# Designing a minibinder against an anti-sigma factor antagonist

The starting design was a 91-residue helical minibinder directed at a bacterial anti-sigma factor antagonist.

Target sequence: MQIAITQHDTIFVLAITGSVDSLNADELTQRFAASTSQGNVHLVADFSLVNYTSSAGLRSLLGAVKSCRLAGGDLRMAAVQPQVKRVLEIAGFTSILKIFPDVRHAVESFTEAA

Starting binder: MSAELRRLLDELRALARDPEQRPAFKRQVRRFVELVKREVRGLSGPERERELREAIDGGQSFFPAFLDFHPSGEDVDDLFEEFVEVIALEQ

Here is the predicted structure of the unmutated complex.
């Protein structure tokens, strides 16, 4: 798993590559926490190159979205592959997370007030 | 969805919310997966997609509650991964 971070004004995009599992989910959690601890609470998780996620990856996302929302922001997802979206559905995440077809739409969603 | 799968879903929804019934929940989740595999065997195209969508919706009806009442742990993670491997990923 690789994580690349880019910034669009106050919005941080975490581009995740590979599989998210119990061996690397702690790294993902730490990257989300580093952003929120610095006051960057508008996050986009770019899942375009993620083909698998375990329950550990889902718990990392849940923790991050809760932290962002508590601080007045949000974590939004972009470009989720169909098989990963089905995993999110089974875990109940599609009713919690805002999911966009690509990074641009997810980033723009923060500036459109909503 | 077969009558057997529907009865199993009702049981799974009840077991998911009971921490004392964790072993029974795990057994019945595995049974649900095997029944779905059997029922989709030989199906293709829209029929297979429809049956798998019903299984996904079924899982959504009990897994969120189970994950809420059972903190992370290897056996909880393994069970969820077994389910999604067949129902969500091996398509």
């Amino acid at each position: 798993m690789q994580i690349a971070i880019t910034q669009h004004d106050t919005i941080f995009v975490l581009a995740i590559t590979g599989s998210v599992d119990s061996l690397n989910a702690d790294e993902l959690t730490q990257r989300f926490a580093a952003s929120t601890s610095q006051g960057n609470v508008h996050l986009v998780a770019d899942f375009s190159l993620v083909n698998y996620t375990s329950s550990a990856g889902l718990r990392s996302l849940l923790g991050a979205v809760k932290s962002c929302r508590l601080a007045g922001g949000d974590l939004r997802m972009a470009a989720v592959q169909p098989q990963v979206k089905r995993v999110l559905e089974i875990a109940g995440f599609t009713s919690i997370l805002k999911i966009f077809p690509d990074v641009r739409h997810a980033v723009e969603s923060f500036t459109e007030a909503a | 969805m077969s009558a057997e799968l529907r009865r199993l879903l009702d049981e799974l929804r009840a077991l998911a919310r009971d921490p004392e019934q964790r072993p029974a929940f795990k057994r019945q989740v595995r049974r649900f997966v095997e029944l779905v595999k059997r029922e989709v065997r030989g199906l293709s195209g829209p029929e297979r997609e429809r049956e798998l969508r019903e299984a996904i919706d079924g899982g959504q009806s009990f897994f969120p509650a189970f994950l809420d009442f059972h903190p992370s742990g290897e056996d909880v993670d393994d069970l969820f991964e077994e389910f999604v491997e067949v129902i969500a990923l091996e398509q």

All structures and effects described here came from computational prediction of the complex, and none was measured.

The binder laid its third and fourth helices across two helical stretches of the target. From helix 3, Ile56, Phe63, Pro64 and Leu67 covered a patch formed by the target's Arg86, Ile90 and Ala91, while Arg53 and Gln60 engaged the target's Glu89. From helix 4, Phe80, Phe83 and Val84 added nonpolar contacts around the target's Ile90, and Asp77 formed a salt bridge with the target's Arg59. Each variant was made from the best design so far, called the current lead, and compared with it.

## 1. I56E and E81D

Computed binding went up with I56E and E81D. In helix 3, the binder's Ile56 had rested against the target's Arg86 and Ile90. Glutamate kept the Ile90 contact and formed a salt bridge with Arg86. In helix 4, the shorter Asp81 left the target's Ser54 and only grazed Tyr52 and Ser55. The new charge pair was a plausible source of the gain, though neither substitution was tested alone. This variant became the current lead.

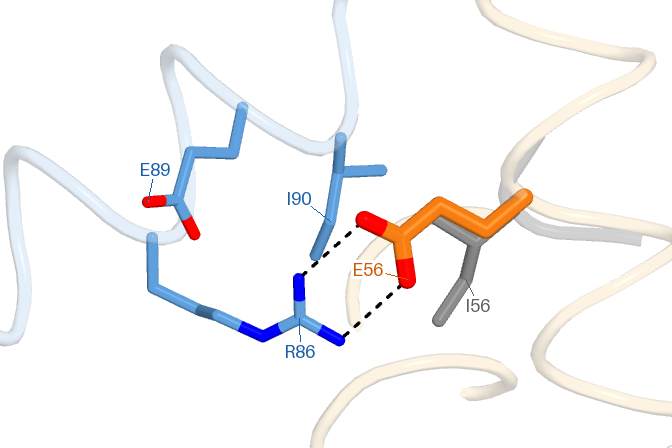
I56E near the target's Arg86, Glu89 and Ile90, with the old binder overlaid on the new pose, the old side chain gray, the new one orange and target residues blue. Here and below, any dashes link polar atoms that lie close in one sampled model; only those that persist from model to model count as bonds in the text.

## 2. P64F and D68Y

Together, P64F and D68Y were expected to hurt badly. In helix 3, phenylalanine at 64 kept proline's contacts with the target's Phe93 and Ile96, but exchanged Ala91 and Gly92 for Leu62. Tyrosine at 68 still reached the target's Lys66 but could not replace aspartate's salt bridge to it. Either the added bulk or the missing charge may have been responsible.

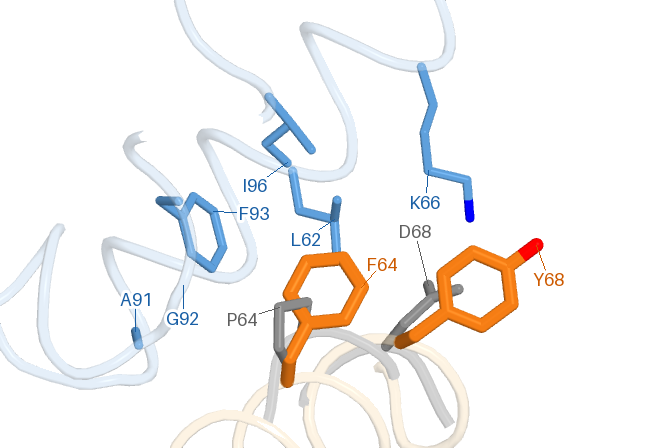
P64F and D68Y with the target's Leu62, Lys66, Gly92, Phe93 and Ile96.

## 3. Q60Y and P71Q

Q60Y with P71Q sent computed binding sharply down. The binder's Gln60 had hydrogen-bonded to the backbone of the target's Glu89 and lain against Gly92, whereas Pro71, in the loop after helix 3, only brushed the target's Arg59. The variant could not be placed reliably, so its contacts were unknown. A rigid ring may have been a poor substitute for glutamine's flexible amide.

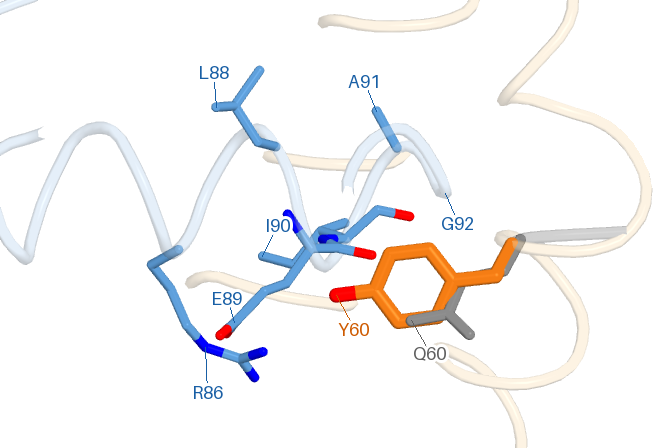
Q60Y near the target's Glu89 and Gly92, with the variant overlaid on the earlier design's pose.

## 4. V84I

V84I alone was expected to help. In the current lead, this helix 4 valine touched only the target's Ile90, and isoleucine reached Val87 as well. One extra carbon probably filled the nonpolar surface better while preserving the branched shape. Although the binder's Leu67 lost a backbone hydrogen bond to the target's Arg59, the substitution was carried forward.

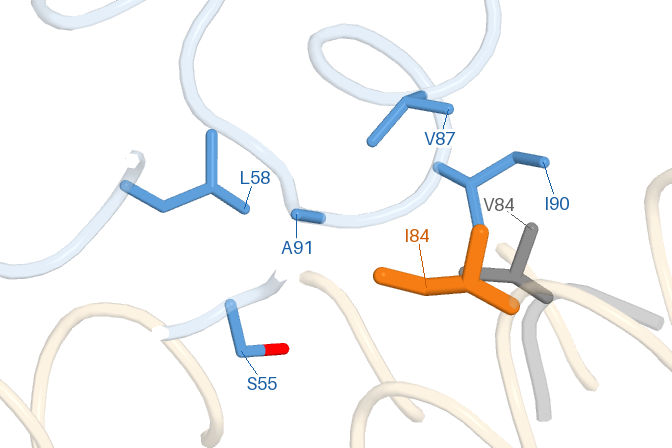
V84I beside the target's Leu58, Val87 and Ile90.

## 5. S72Y and Q91E

Computed binding fell with S72Y and Q91E. Tyrosine at loop position 72 lay against the target's Arg59, which serine had hardly reached. At the binder's C-terminus, glutamine had skimmed the target's Arg86, and glutamate found no lasting partner. These small contact changes did not readily explain the decline.

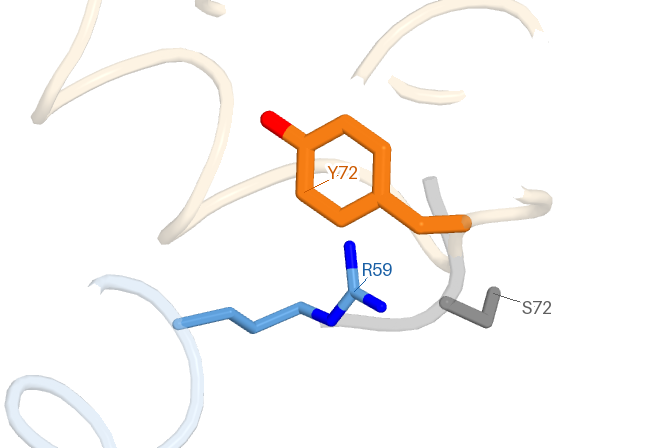
S72Y beside the target's Arg59.

## 6. P64I

On its own, P64I was expected to hurt greatly. The binder's proline had sat against the target's Gly92 and Ile96. Isoleucine kept Ile96 but traded Gly92 for Phe93. Because glycine has no side chain, it allows a close approach, which proline's compact ring may have suited better than a projecting branch.

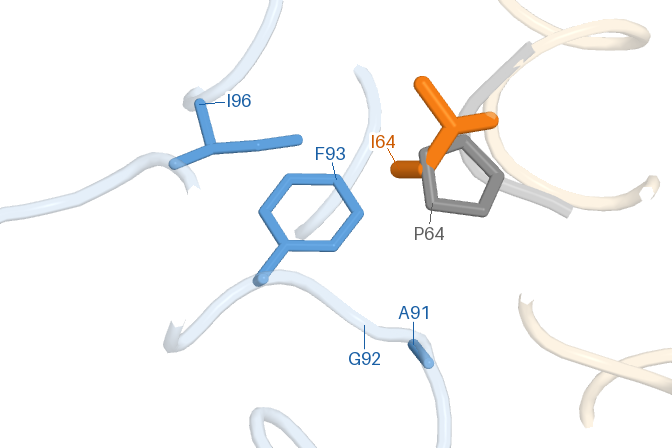
P64I among the target's Ala91, Gly92, Phe93 and Ile96.

## 7. H70D and Q91D

H70D and Q91D brought a large drop in computed binding. The binder's loop residue His70 had made a backbone hydrogen bond with the target's Arg59, but aspartate scarcely touched that arginine. The terminal Asp91 lost glutamine's faint contact with the target's Arg86, and the binder shifted on the target. Placing acids near arginines had produced no salt bridge at either position.

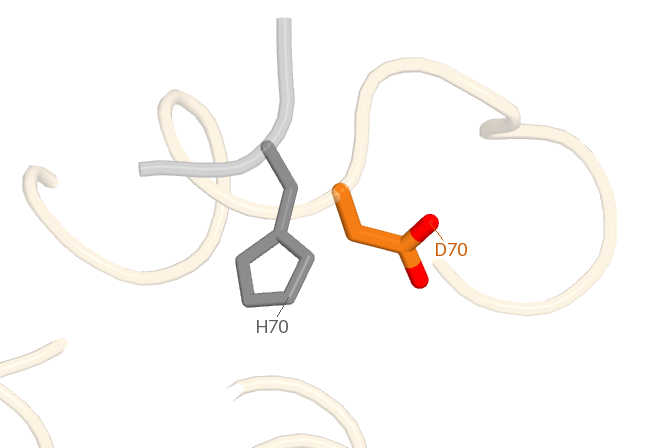
H70D, with no target residue close enough to be drawn.

## 8. L67F

Computed binding rose with L67F. The binder's leucine in helix 3 had contacted only the target's Phe93, while phenylalanine spanned Leu58, Arg59, Leu62 and Phe93. The broad ring appeared to fill a largely nonpolar hollow that leucine had left partly empty. Next door, the binder's Asp68 gained a backbone hydrogen bond with the target's Lys66. This variant took over as the current lead.

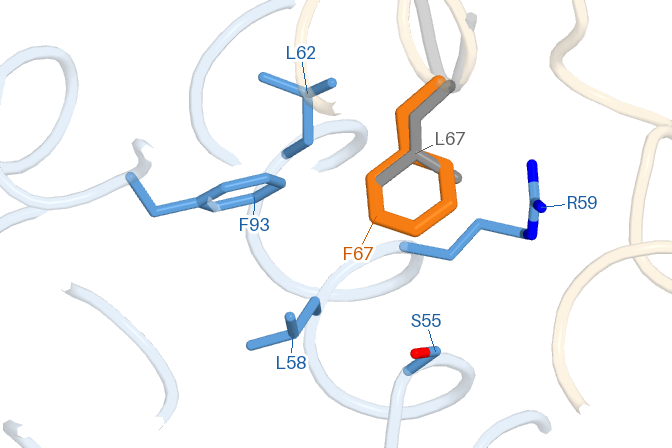
L67F among the target's Leu58, Arg59, Leu62 and Phe93.

## 9. G59L and Q91D

The pairing of G59L and Q91D was expected to hurt severely. Neither the binder's Gly59, in helix 3, nor its terminal Gln91 had held a steady contact with the target, yet the variant had no dependable binding position. Leucine may have crowded a space that glycine left open, but the contacts offered no explanation.

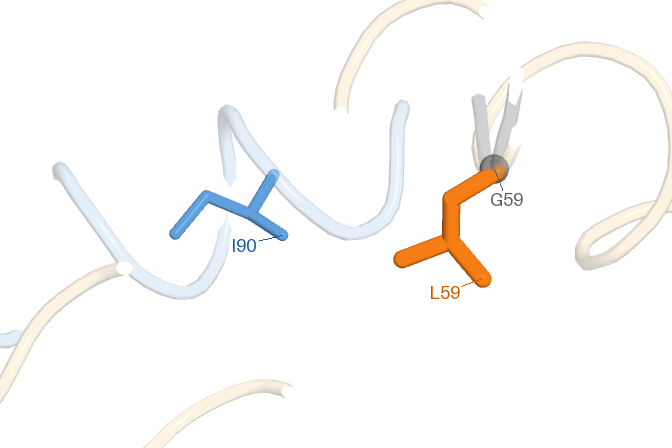
G59L near the target's Ile90.

## 10. E56N and F63M

With E56N and F63M, computed binding dropped steeply. Neutral asparagine could not reproduce the salt bridge from the binder's Glu56 to the target's Arg86, and flexible methionine replaced a ring that had rested on the target's Ala91. No trustworthy arrangement of the complex emerged, and the two helix 3 effects could not be separated.

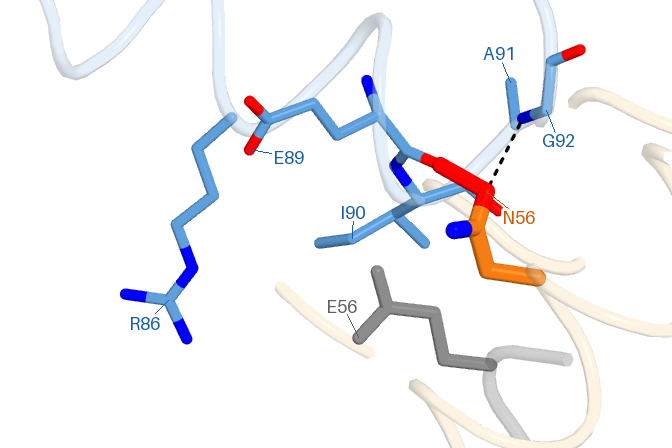
E56N near the target's Arg86, Glu89 and Ile90.

## 11. D68Q and D77M

D68Q and D77M were expected to do considerable harm. Glutamine at 68 gave up the salt bridge and backbone hydrogen bond with the target's Lys66. Methionine at 77 stayed against the target's Ser55 and added a backbone hydrogen bond there, but lost the salt bridge to Arg59. Removing both acids from this positively charged edge probably outweighed the new contacts.

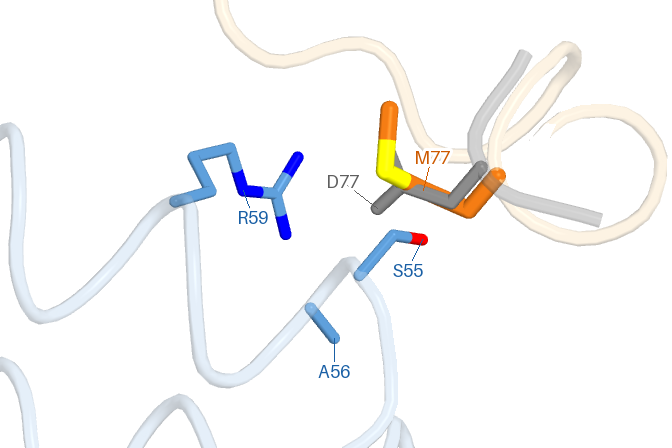
D77M beside the target's Ser55, Ala56 and Arg59.

## 12. E56L and F67Y

Computed binding went far down with E56L and F67Y. Leucine removed the charge that had paired with the target's Arg86. Tyrosine added a hydroxyl to the ring seated among the target's Leu58, Leu62 and Phe93, where a polar group might have lacked a partner. The variant's placement was too uncertain to support either explanation directly.

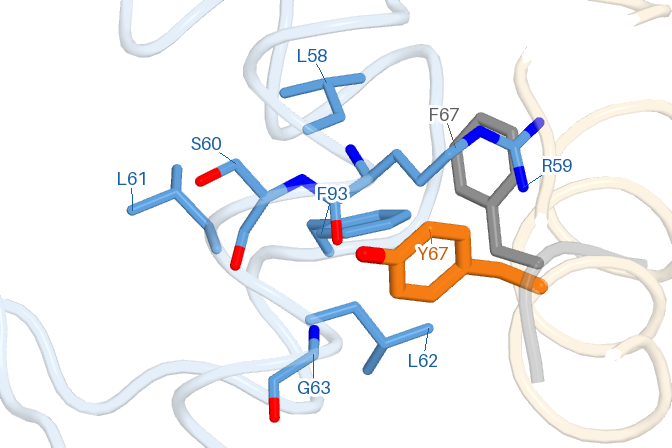
F67Y near the target's Leu58, Arg59, Leu62 and Phe93, with the variant overlaid on the earlier design's pose.

## 13. F67W and D81K

Combining F67W with D81K was expected to hurt substantially. Tryptophan may have been too large for the hollow that held the binder's Phe67. In the current lead, Asp81 lay against the target's Ser54 and hydrogen-bonded to Ser55, including its backbone, a role for which a long, positive lysine was poorly suited. The prediction settled on no convincing complex.

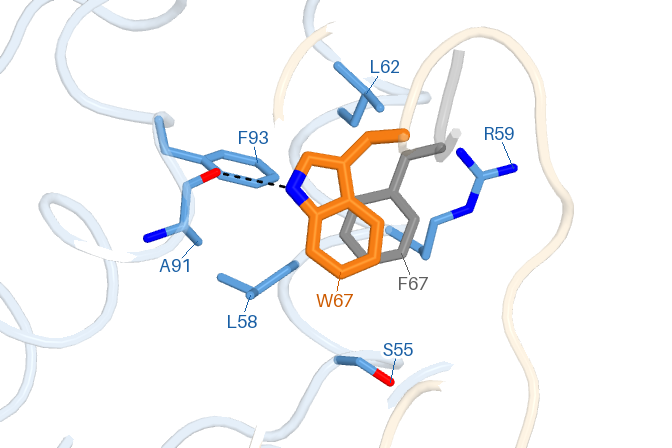
F67W near the target's Leu58, Arg59, Leu62 and Phe93.

## 14. P64I

P64I, this time alongside Phe67, lowered computed binding sharply. Proline had touched the target's Gly92, Phe93 and Ile96, but isoleucine retained only Gly92. The binder's Asp68 and Gly73 also lost backbone hydrogen bonds to the target's Lys66 and Arg59, respectively. Since isoleucine kept different contacts in variant 6, proline's overall fit or its effect on helix shape probably mattered more than any one contact.

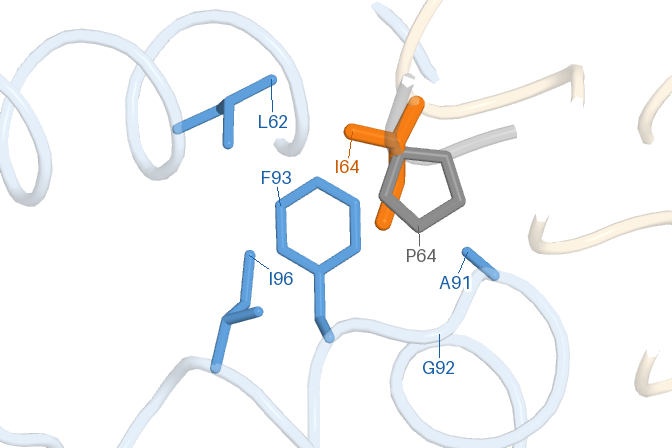
P64I with the target's Leu62, Gly92, Phe93 and Ile96.

## 15. G73Y and D77E

A large loss in computed binding followed G73Y and D77E. Tyrosine in the binder's loop lost glycine's backbone hydrogen bond with the target's Arg59. Glutamate at 77 preserved both the salt bridge to Arg59 and the contact with the target's Ser55. The binder's Phe80 gained contacts while Phe63, Pro64 and Phe67 each lost some, suggesting that an altered loop or a longer acid had unsettled helix 3.

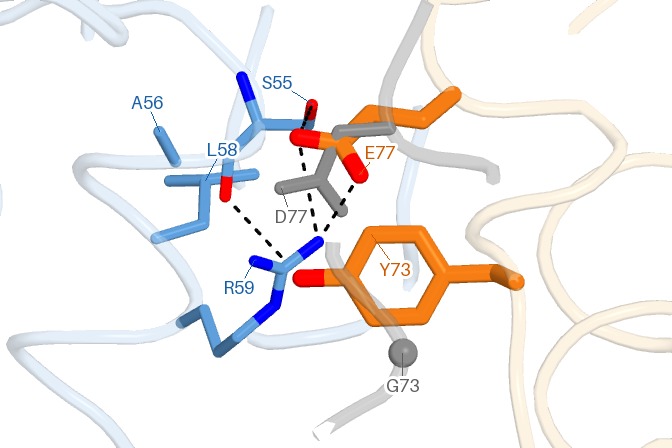
G73Y and D77E with the target's Ser55, Leu58 and Arg59.

## 16. Q60K and P71V

Q60K and P71V were expected to weaken binding greatly. Lysine still lay against the target's Gly92 but lost glutamine's hydrogen bond to the Glu89 backbone. Valine, like proline, hardly met the target's Arg59. Helix 4 gained contacts, but the binder's Pro64 and Phe67 slipped off the target's Phe93 and Leu62, respectively. The missing hydrogen bond or a looser loop could have contributed.

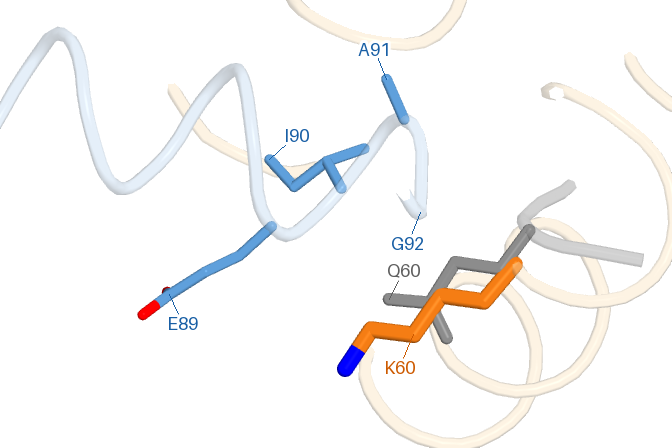
Q60K beside the target's Glu89, Ile90 and Gly92.

## 17. I87L

Computed binding declined steeply with I87L. Both side chains touched the target's Ile90 from helix 4, so the local contact did not explain the result. Farther away, the binder's Asp77 and Phe80 gained contacts, while Phe67 left the target's Leu62 and both Asp68 and His70 lost backbone hydrogen bonds. Moving a side-chain branch may have subtly changed how the helices sat.

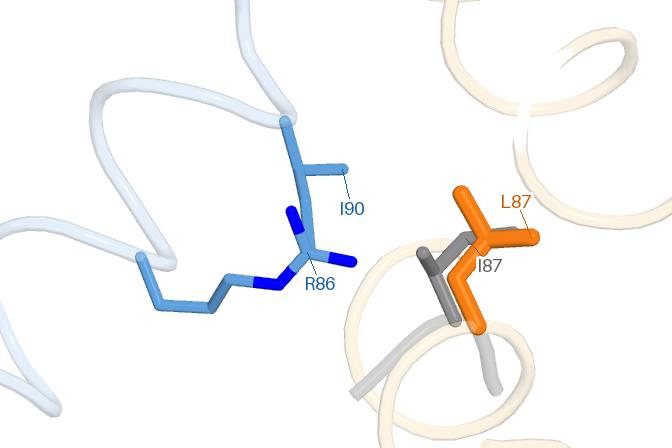
I87L beside the target's Arg86 and Ile90.

## What the predictions favor

The best design was variant 8, which carried I56E, L67F, E81D and V84I. Its interface was modelled with confidence, and its computed binding was far better than that of the starting design.

Final binder: MSAELRRLLDELRALARDPEQRPAFKRQVRRFVELVKREVRGLSGPERERELREAEDGGQSFFPAFFDFHPSGEDVDDLFDEFIEVIALEQ

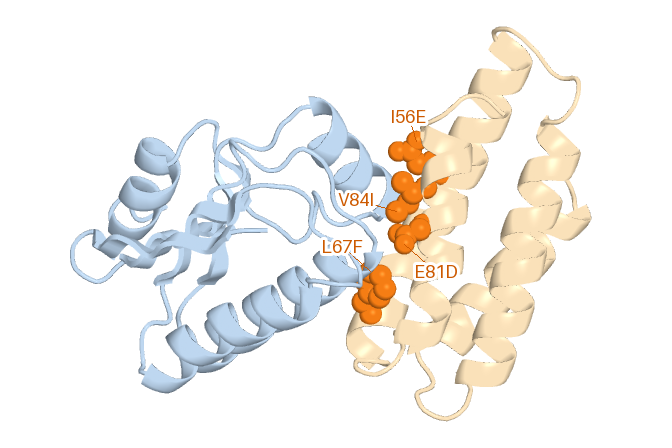
The final complex, with the target pale blue, the binder pale orange and side chains that differ from the start as orange spheres.

The predictions favored a closely fitted nonpolar center. The binder's Phe67 occupied the hollow by the target's Leu58, Leu62 and Phe93, and Ile84 covered the target's Val87 and Ile90. Each helped as a single substitution. The binder's Pro64 suited the target's Gly92, Phe93 and Ile96, while Phe63, Phe83 and Ile87 completed the cover over the target's Ala91 and Ile90.

Around that center, the favored design placed the acids Glu56, Asp68 and Asp77 opposite the target's Arg86, Lys66 and Arg59, respectively. Its Gln60 and Asp81 hydrogen-bonded to the target's Glu89 backbone and Ser55, and the loop backbone at His70 and Gly73 held the target's Arg59. The evidence for these polar roles was less direct, because it came from paired substitutions.

The predictions argued most clearly against isoleucine at binder position 64 and leucine at 87. They also disfavored pairs that removed the interface acids, replaced Gln60, enlarged Phe67 further or put bulk at Gly59 or in the connecting loop.